Biochemist: The target is 3-aminobutyryl-CoA ammonia lyase: MKAVIRLRMSMHDAHYGGNLVDGARMLNLFGDVATELLIRHDGDEGLFRAYDSVEFLAPVYAGDYIEAVGEIVEVGNTSRKMKFEARKVIQSRPDINDSAAEVIDEPIVVCRASGTCVVPKDKQRNKR

The starting nanobody, numbered sequentially, is: QLQLVESGGGLVQAGGSLRLSCTASGSAIIMGWFRQGPGKEREFVASIIVSSGRTYYVDSVKGRFTISRDNAKNTLYLQMNSLKSEDTAVYYCAAITREGGRFKMHWGKGTRVTVSS

The two are predicted to dock like this:
């Protein structure tokens, strides 16, 4: 089971100094994906305990469309280990003109991560 | 709230080495370096996961730059070897903290590195 969030990076998402979207934005997207996975799996929003790994693989800019995907890869008694990947699926092309953009044939992985979430037994409502 | 103070910038000849430092006033989950060259956008250079020590680098610096951290001093380092004129930039320390349910990025003021050929 996978959960996906797709969105367009706005100028509000960018830091000063040239439209760059910082890495915290990707980590917050993964947190939201993790919450959906916990809701679907356990019927609870749960708690994101920690990232176990994070890779920043390519820059993200305002105007880019990001697809953040997550999946539960291990289920413990209360723990849920997850893997995440953020992909740039559309990018701005200001080198062409101020409004140019393109669909990327092979999406560019911009961030990979793994993390662990927790749902206490007394809050686990679903049986799957 | 989190303060990041960089040091170690300066003028260096191409092929030379320089070590940047960044002292943090509090805990972070990820720390890293970004740089902004003349007429360029700020770009990612390197990062480290505080808990695991796992590191990541932009391709243009792989094999030349090493990011590391001294936990006791809460200090982040960037060892820059085999410097090129293209490495000329203001280097910014950055940190990601967990604040409530969200992650937040903090920036230092930067330290200037000039590589002369």
């Amino acid at each position: 089971m996978k959960a996906v969030i797709r969105l367009r990076m706005s100028m509000h998402d960018a830091h000063y100094g040239g439209n760059l979207v910082d890495g915290a934005r990707m980590l917050n997207l993964f947190g939201d994906v993790a919450t959906e996975l916990l809701i679907r799996h356990d019927g609870d929003e749960g708690l994101f305990r920690a990232y176990d790994s994070v890779e920043f693989l390519a820059p993200v800019y305002a105007g880019d469309y990001i697809e953040a995907v997550g999946e539960i890869v291990e289920v413990g008694n209360t723990s849920r280990k997850m893997k995440f990947e953020a992909r740039k699926v559309i990018q701005s092309r200001p080198d062409i003109n101020d409004s140019a953009a393109e669909v990327i044939d092979e999406p560019i992985v911009v961030c990979r991560a793994s993390g662990t979430c927790v749902v206490p037994k007394d809050k686990q409502r679903n049986k799957r | 709230q989190l303060q990041l103070v960089e040091s170690g910038g300066g003028l260096v000849q191409a092929g030379g080495s320089l070590r940047l430092s960044c002292t943090a006033s509090g805990s972070a989950i990820i720390m890293g370096w970004f740089r902004q060259g003349p007429g360029k956008e700020r770009e990612f250079v390197a990062s480290i996961i505080v808990s695991s020590g796992r590191t990541y680098y932009v391709d243009s610096v792989k094999g030349r730059f090493t990011i590391s951290r001294d936990n006791a001093k809460n200090t982040l380092y960037l060892q820059m070897n085999s410097l090129k004129s293209e490495d000329t930039a203001v280097y910014y320390c950055a940190a990601i903290t967990r604040e409530g349910g969200r992650f937040k990025m903090h920036w230092g003021k930067g330290t200037r590195v000039t590589v002369s050929s």

Structural biologist: All structures and binding effects here are computed predictions, presumably reasonable guesses, but not measurements.

Biochemist: The nanobody's Phe103 lies against target Leu27, Asn28 and Tyr51. What does Phe103Tyr do?

Structural biologist: It is predicted to be neutral, so phenylalanine stays. Tyrosine keeps the same packing and backbone hydrogen bond to Asn28, suggesting its hydroxyl adds little.

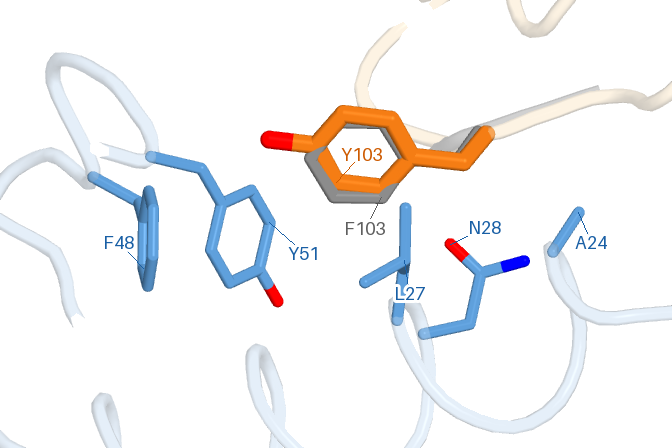
Phe103Tyr, with the old side chain gray, the new one orange, and target Ala24, Leu27, Asn28, Phe48 and Tyr51 blue. Here and below, any dashes link polar atoms that lie close in one sampled model; the text counts only contacts that most of the models share.

Biochemist: Binder Arg98 hydrogen-bonds to the target backbone at Phe48 and Arg49. What about Arg98Pro?

Structural biologist: That is expected to hurt, and arginine remains. The mutant cannot be placed reliably on the target. Proline donates no hydrogen bonds and may also distort the binding loop.

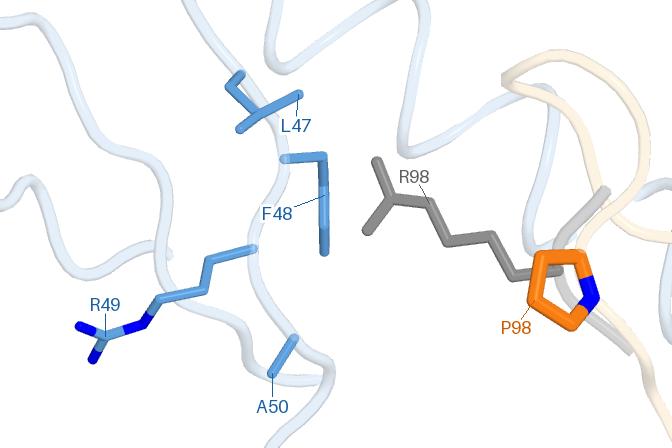
Arg98Pro beside target Leu47, Phe48, Arg49 and Ala50.

Biochemist: And Met105Gln, where methionine rests on target Asp22?

Structural biologist: Predicted affinity increases, and this mutant becomes the parent sequence. Glutamine still touches Asp22 and adds hydrogen bonds to the target backbone at Gly23 and Ala24, while binder Trp107 gains one to Asp22. The amide probably suits the backbone groups exposed where this helix begins.

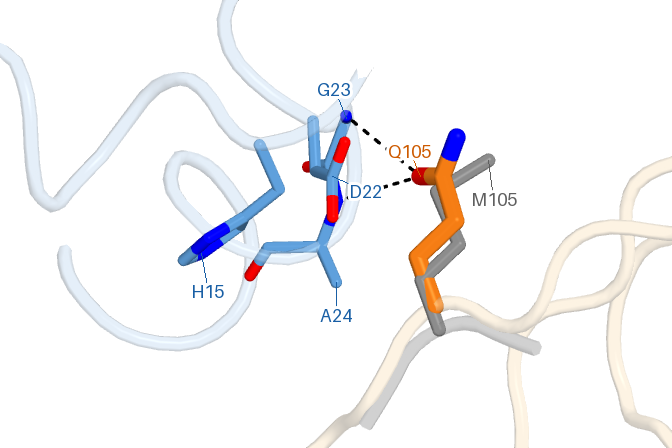
Met105Gln with target His15, Asp22, Gly23 and Ala24.

Biochemist: In this parent sequence, Tyr56 has no consistent target contact. How does Tyr56His fare?

Structural biologist: Predicted binding is about the same, so tyrosine is retained. Histidine leans on target Glu55, apparently to little advantage.

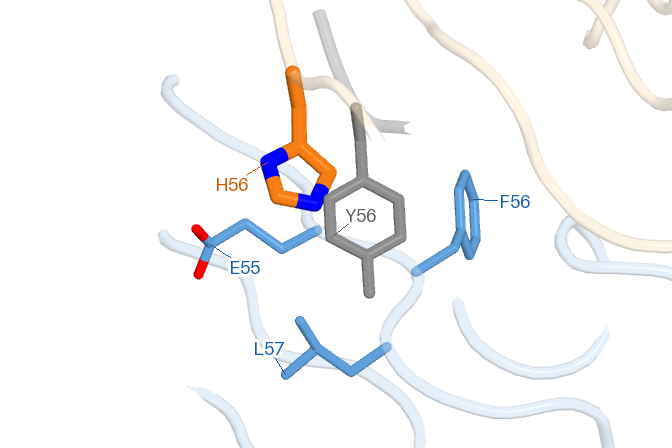
Tyr56His near target Glu55, Phe56 and Leu57.

Biochemist: Gln105Leu replaces the glutamine touching target Asp22 and bonding to Gly23 and Ala24. What happens?

Structural biologist: The change is predicted to impair binding severely and is dropped. No dependable binding arrangement emerges, plausibly because leucine's branched hydrocarbon cannot supply the amide's hydrogen bonds.

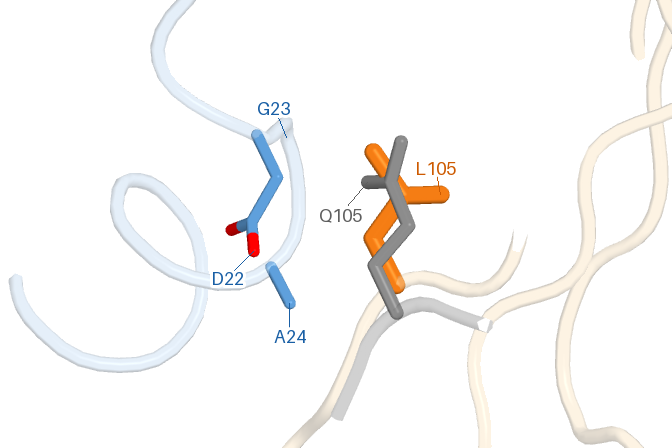
Gln105Leu beside target Asp22, Gly23 and Ala24.

Biochemist: Binder Ile49 sits against Ser53 on a target strand. What does Ile49Leu do?

Structural biologist: It is expected to help, and joins the parent sequence. Leucine lies against target Asp52. Its different branching may fit the strand better, though the contacts alone don't explain the gain.

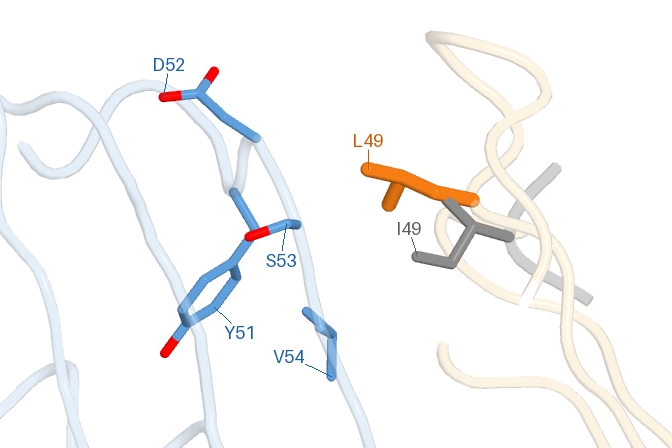
Ile49Leu with target Tyr51, Asp52, Ser53 and Val54.

Biochemist: What about Lys104Tyr, where lysine only grazes target Ala24?

Structural biologist: Predicted affinity decreases sharply, so lysine stays. The mutant's placement is uncertain, and such a marginal contact doesn't explain the loss. Perhaps the bulky ring disturbs its binder neighbours, Phe103 and Gln105.

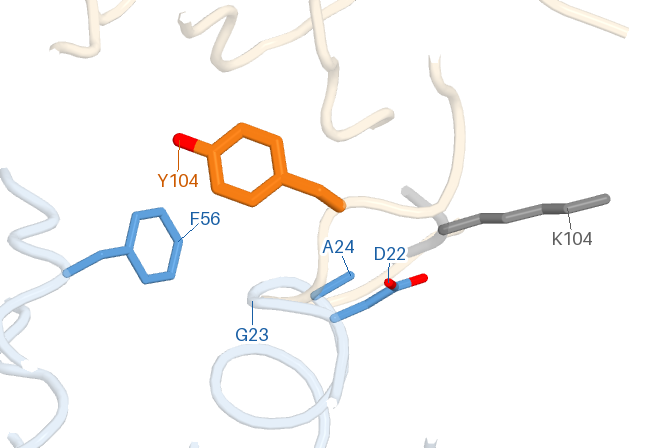
Lys104Tyr laid onto the parent sequence's pose, with target Asp22, Gly23, Ala24 and Phe56.

Biochemist: Binder Arg54 contacts target Ser53. How does Arg54Tyr turn out?

Structural biologist: It is predicted to improve binding and is carried forward. Tyrosine keeps the Ser53 contact and both touches and hydrogen-bonds to target Glu55. A ring lying along the strand with a donor at its tip probably suits this polar surface. Nearby, binder Tyr56 trades target Val54 for Leu57.

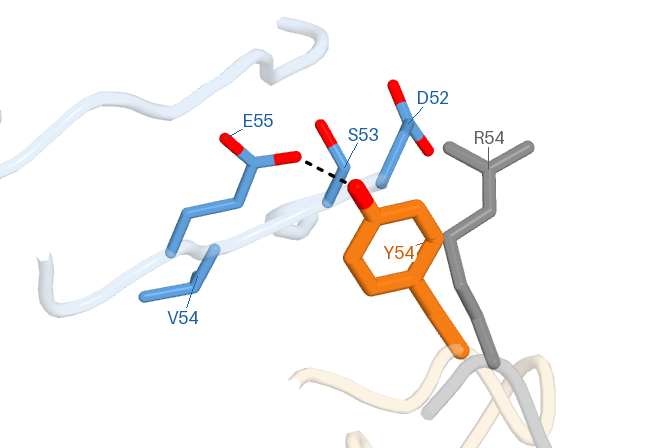
Arg54Tyr alongside target Asp52, Ser53, Val54 and Glu55.

Biochemist: And Ser52His? The binder's serine just brushes the target's Asp52.

Structural biologist: That is predicted to be strongly deleterious, so serine remains. Histidine presses on Asp52, but binder Leu49 loses that contact, binder Tyr54 loses its bond to target Glu55, and binder Phe44 leaves target Phe56. The larger side chain seems to displace more useful interactions.

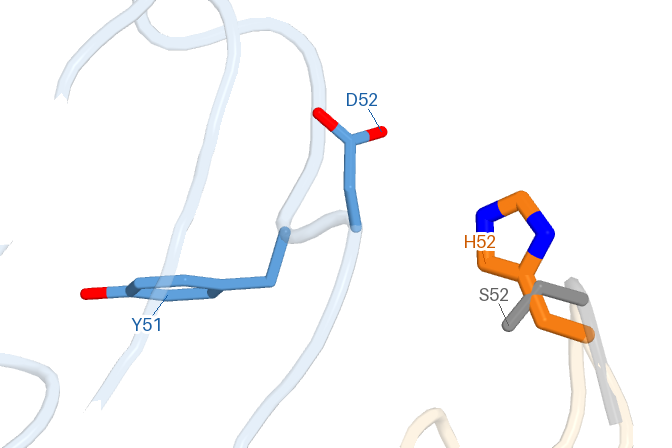
Ser52His near target Tyr51 and Asp52.

Biochemist: What does Gln105Lys do, given glutamine's contacts with target Asp22, Gly23 and Ala24?

Structural biologist: It is expected to hurt badly, and glutamine is kept. The modelled complex is unreliable. Although lysine could in principle pair with Asp22, this site appears to need the amide's hydrogen-bonding geometry more than a positive charge.

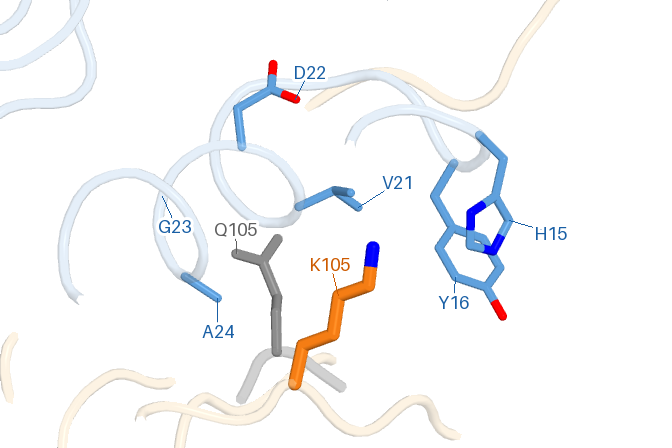
Gln105Lys with target His15, Tyr16, Asp22, Gly23 and Ala24.

Biochemist: Binder Ile30 rests on target Val54 and Phe56. What comes of Ile30Phe?

Structural biologist: Predicted affinity is essentially unchanged, and the parent sequence stands. Phenylalanine covers the same residues, and new contacts elsewhere bring no evident benefit. This patch seems to accept either hydrophobic shape.

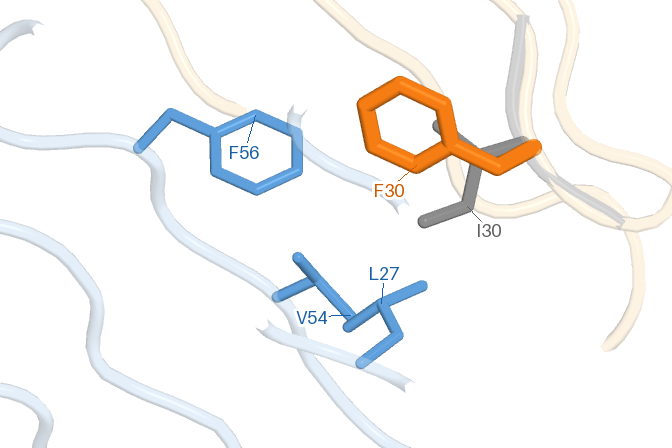
Ile30Phe near target Leu27, Val54 and Phe56.

Biochemist: Binder Tyr54 touches target Ser53 and bonds to Glu55. How about Tyr54Asn?

Structural biologist: It is predicted to diminish binding and is set aside. Asparagine loses both partners and merely skims target Asp52. Though polar, it is probably too short to reach Glu55.

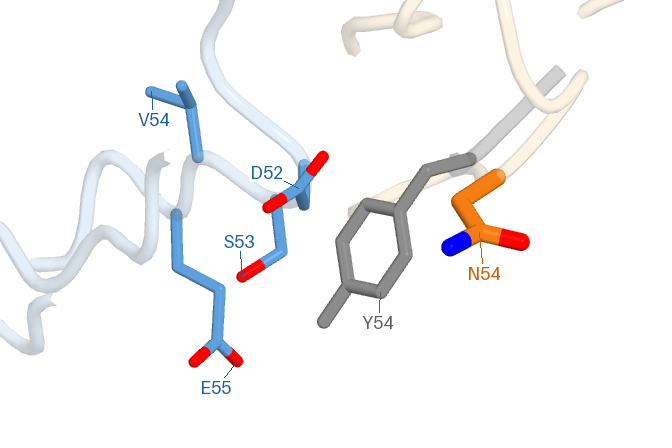
Tyr54Asn beside target Asp52, Ser53, Val54 and Glu55.

Biochemist: Binder Tyr56 now lies across target Glu55, Phe56 and Leu57. What does Tyr56Ile do?

Structural biologist: Predicted affinity decreases steeply, so tyrosine stays. Isoleucine touches only Glu55. A flat ring may be what spans this stretch, which would fit histidine being tolerated, albeit in an earlier parent sequence.

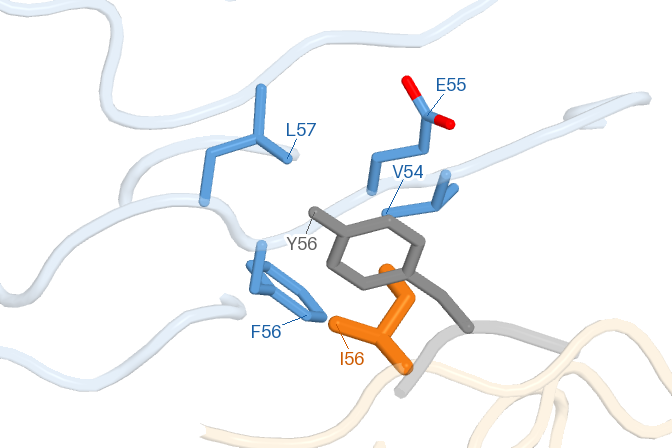
Tyr56Ile with target Val54, Glu55, Phe56 and Leu57.

Biochemist: And Tyr54Ile, replacing the ring that meets target Ser53 and Glu55?

Structural biologist: This change is predicted to impair binding greatly and is not kept. Isoleucine makes only glancing contact with target Asp52, while binder Phe44 and Tyr56 lose target Phe56 and Leu57, respectively. It likely lacks both the reach and the donor that tyrosine offers.

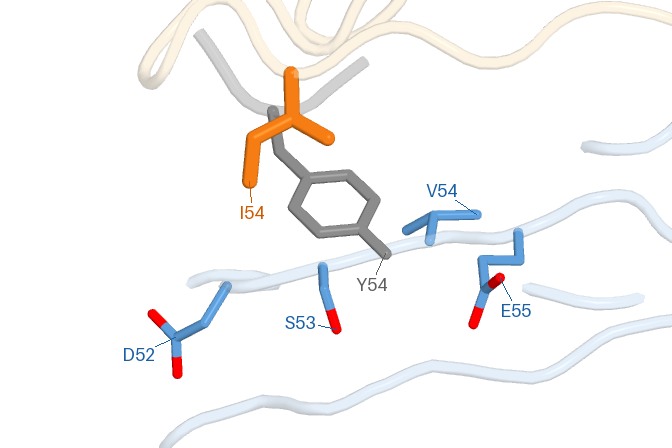
Tyr54Ile alongside target Asp52, Ser53, Val54 and Glu55.

Biochemist: Binder Ile96 nestles against Ala24 and Leu27 on the target helix. What about Ile96Arg?

Structural biologist: It is predicted to be highly deleterious, so isoleucine remains. The mutant has no trustworthy placement, presumably because a long, charged side chain fits poorly against this nonpolar patch.

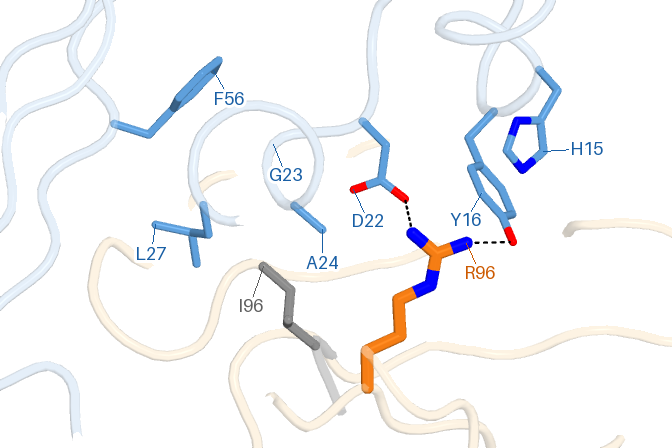
Ile96Arg with target Asp22, Gly23, Ala24, Leu27 and Phe56.

Biochemist: Which sequence comes out best overall?

Structural biologist: Ile49Leu/Arg54Tyr/Met105Gln has a confidently modelled interface and is predicted to bind far better than the starting nanobody: QLQLVESGGGLVQAGGSLRLSCTASGSAIIMGWFRQGPGKEREFVASILVSSGYTYYVDSVKGRFTISRDNAKNTLYLQMNSLKSEDTAVYYCAAITREGGRFKQHWGKGTRVTVSS

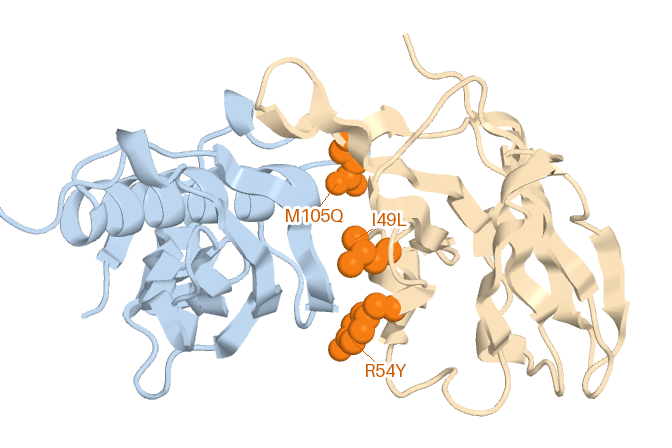
The whole complex, with the target pale blue, the binder pale orange, and the Ile49Leu/Arg54Tyr/Met105Gln side chains as orange spheres.

Biochemist: So what does this target want from a binder?

Structural biologist: At the target helix, the predictions favor a neutral amide at binder position 105, bonding to the Gly23 and Ala24 backbone. Beside it, they favor a hydrophobic residue at 96 and either phenylalanine or tyrosine at 103, both against target Leu27. Binder Arg102 also forms a salt bridge with target Asp32, though no mutant tests its importance.

Along the target strands, they favor binder Arg98 for backbone hydrogen bonds, leucine at 49, isoleucine or phenylalanine at 30, a ring at 56, and tyrosine at 54 to reach target Glu55.

In the binder, they argue against proline at 98, arginine at 96, leucine or lysine at 105, shorter side chains at 54, and isoleucine at 56. They also disfavor histidine at 52 and tyrosine at 104, where having little contact with the target does not make a position free to change.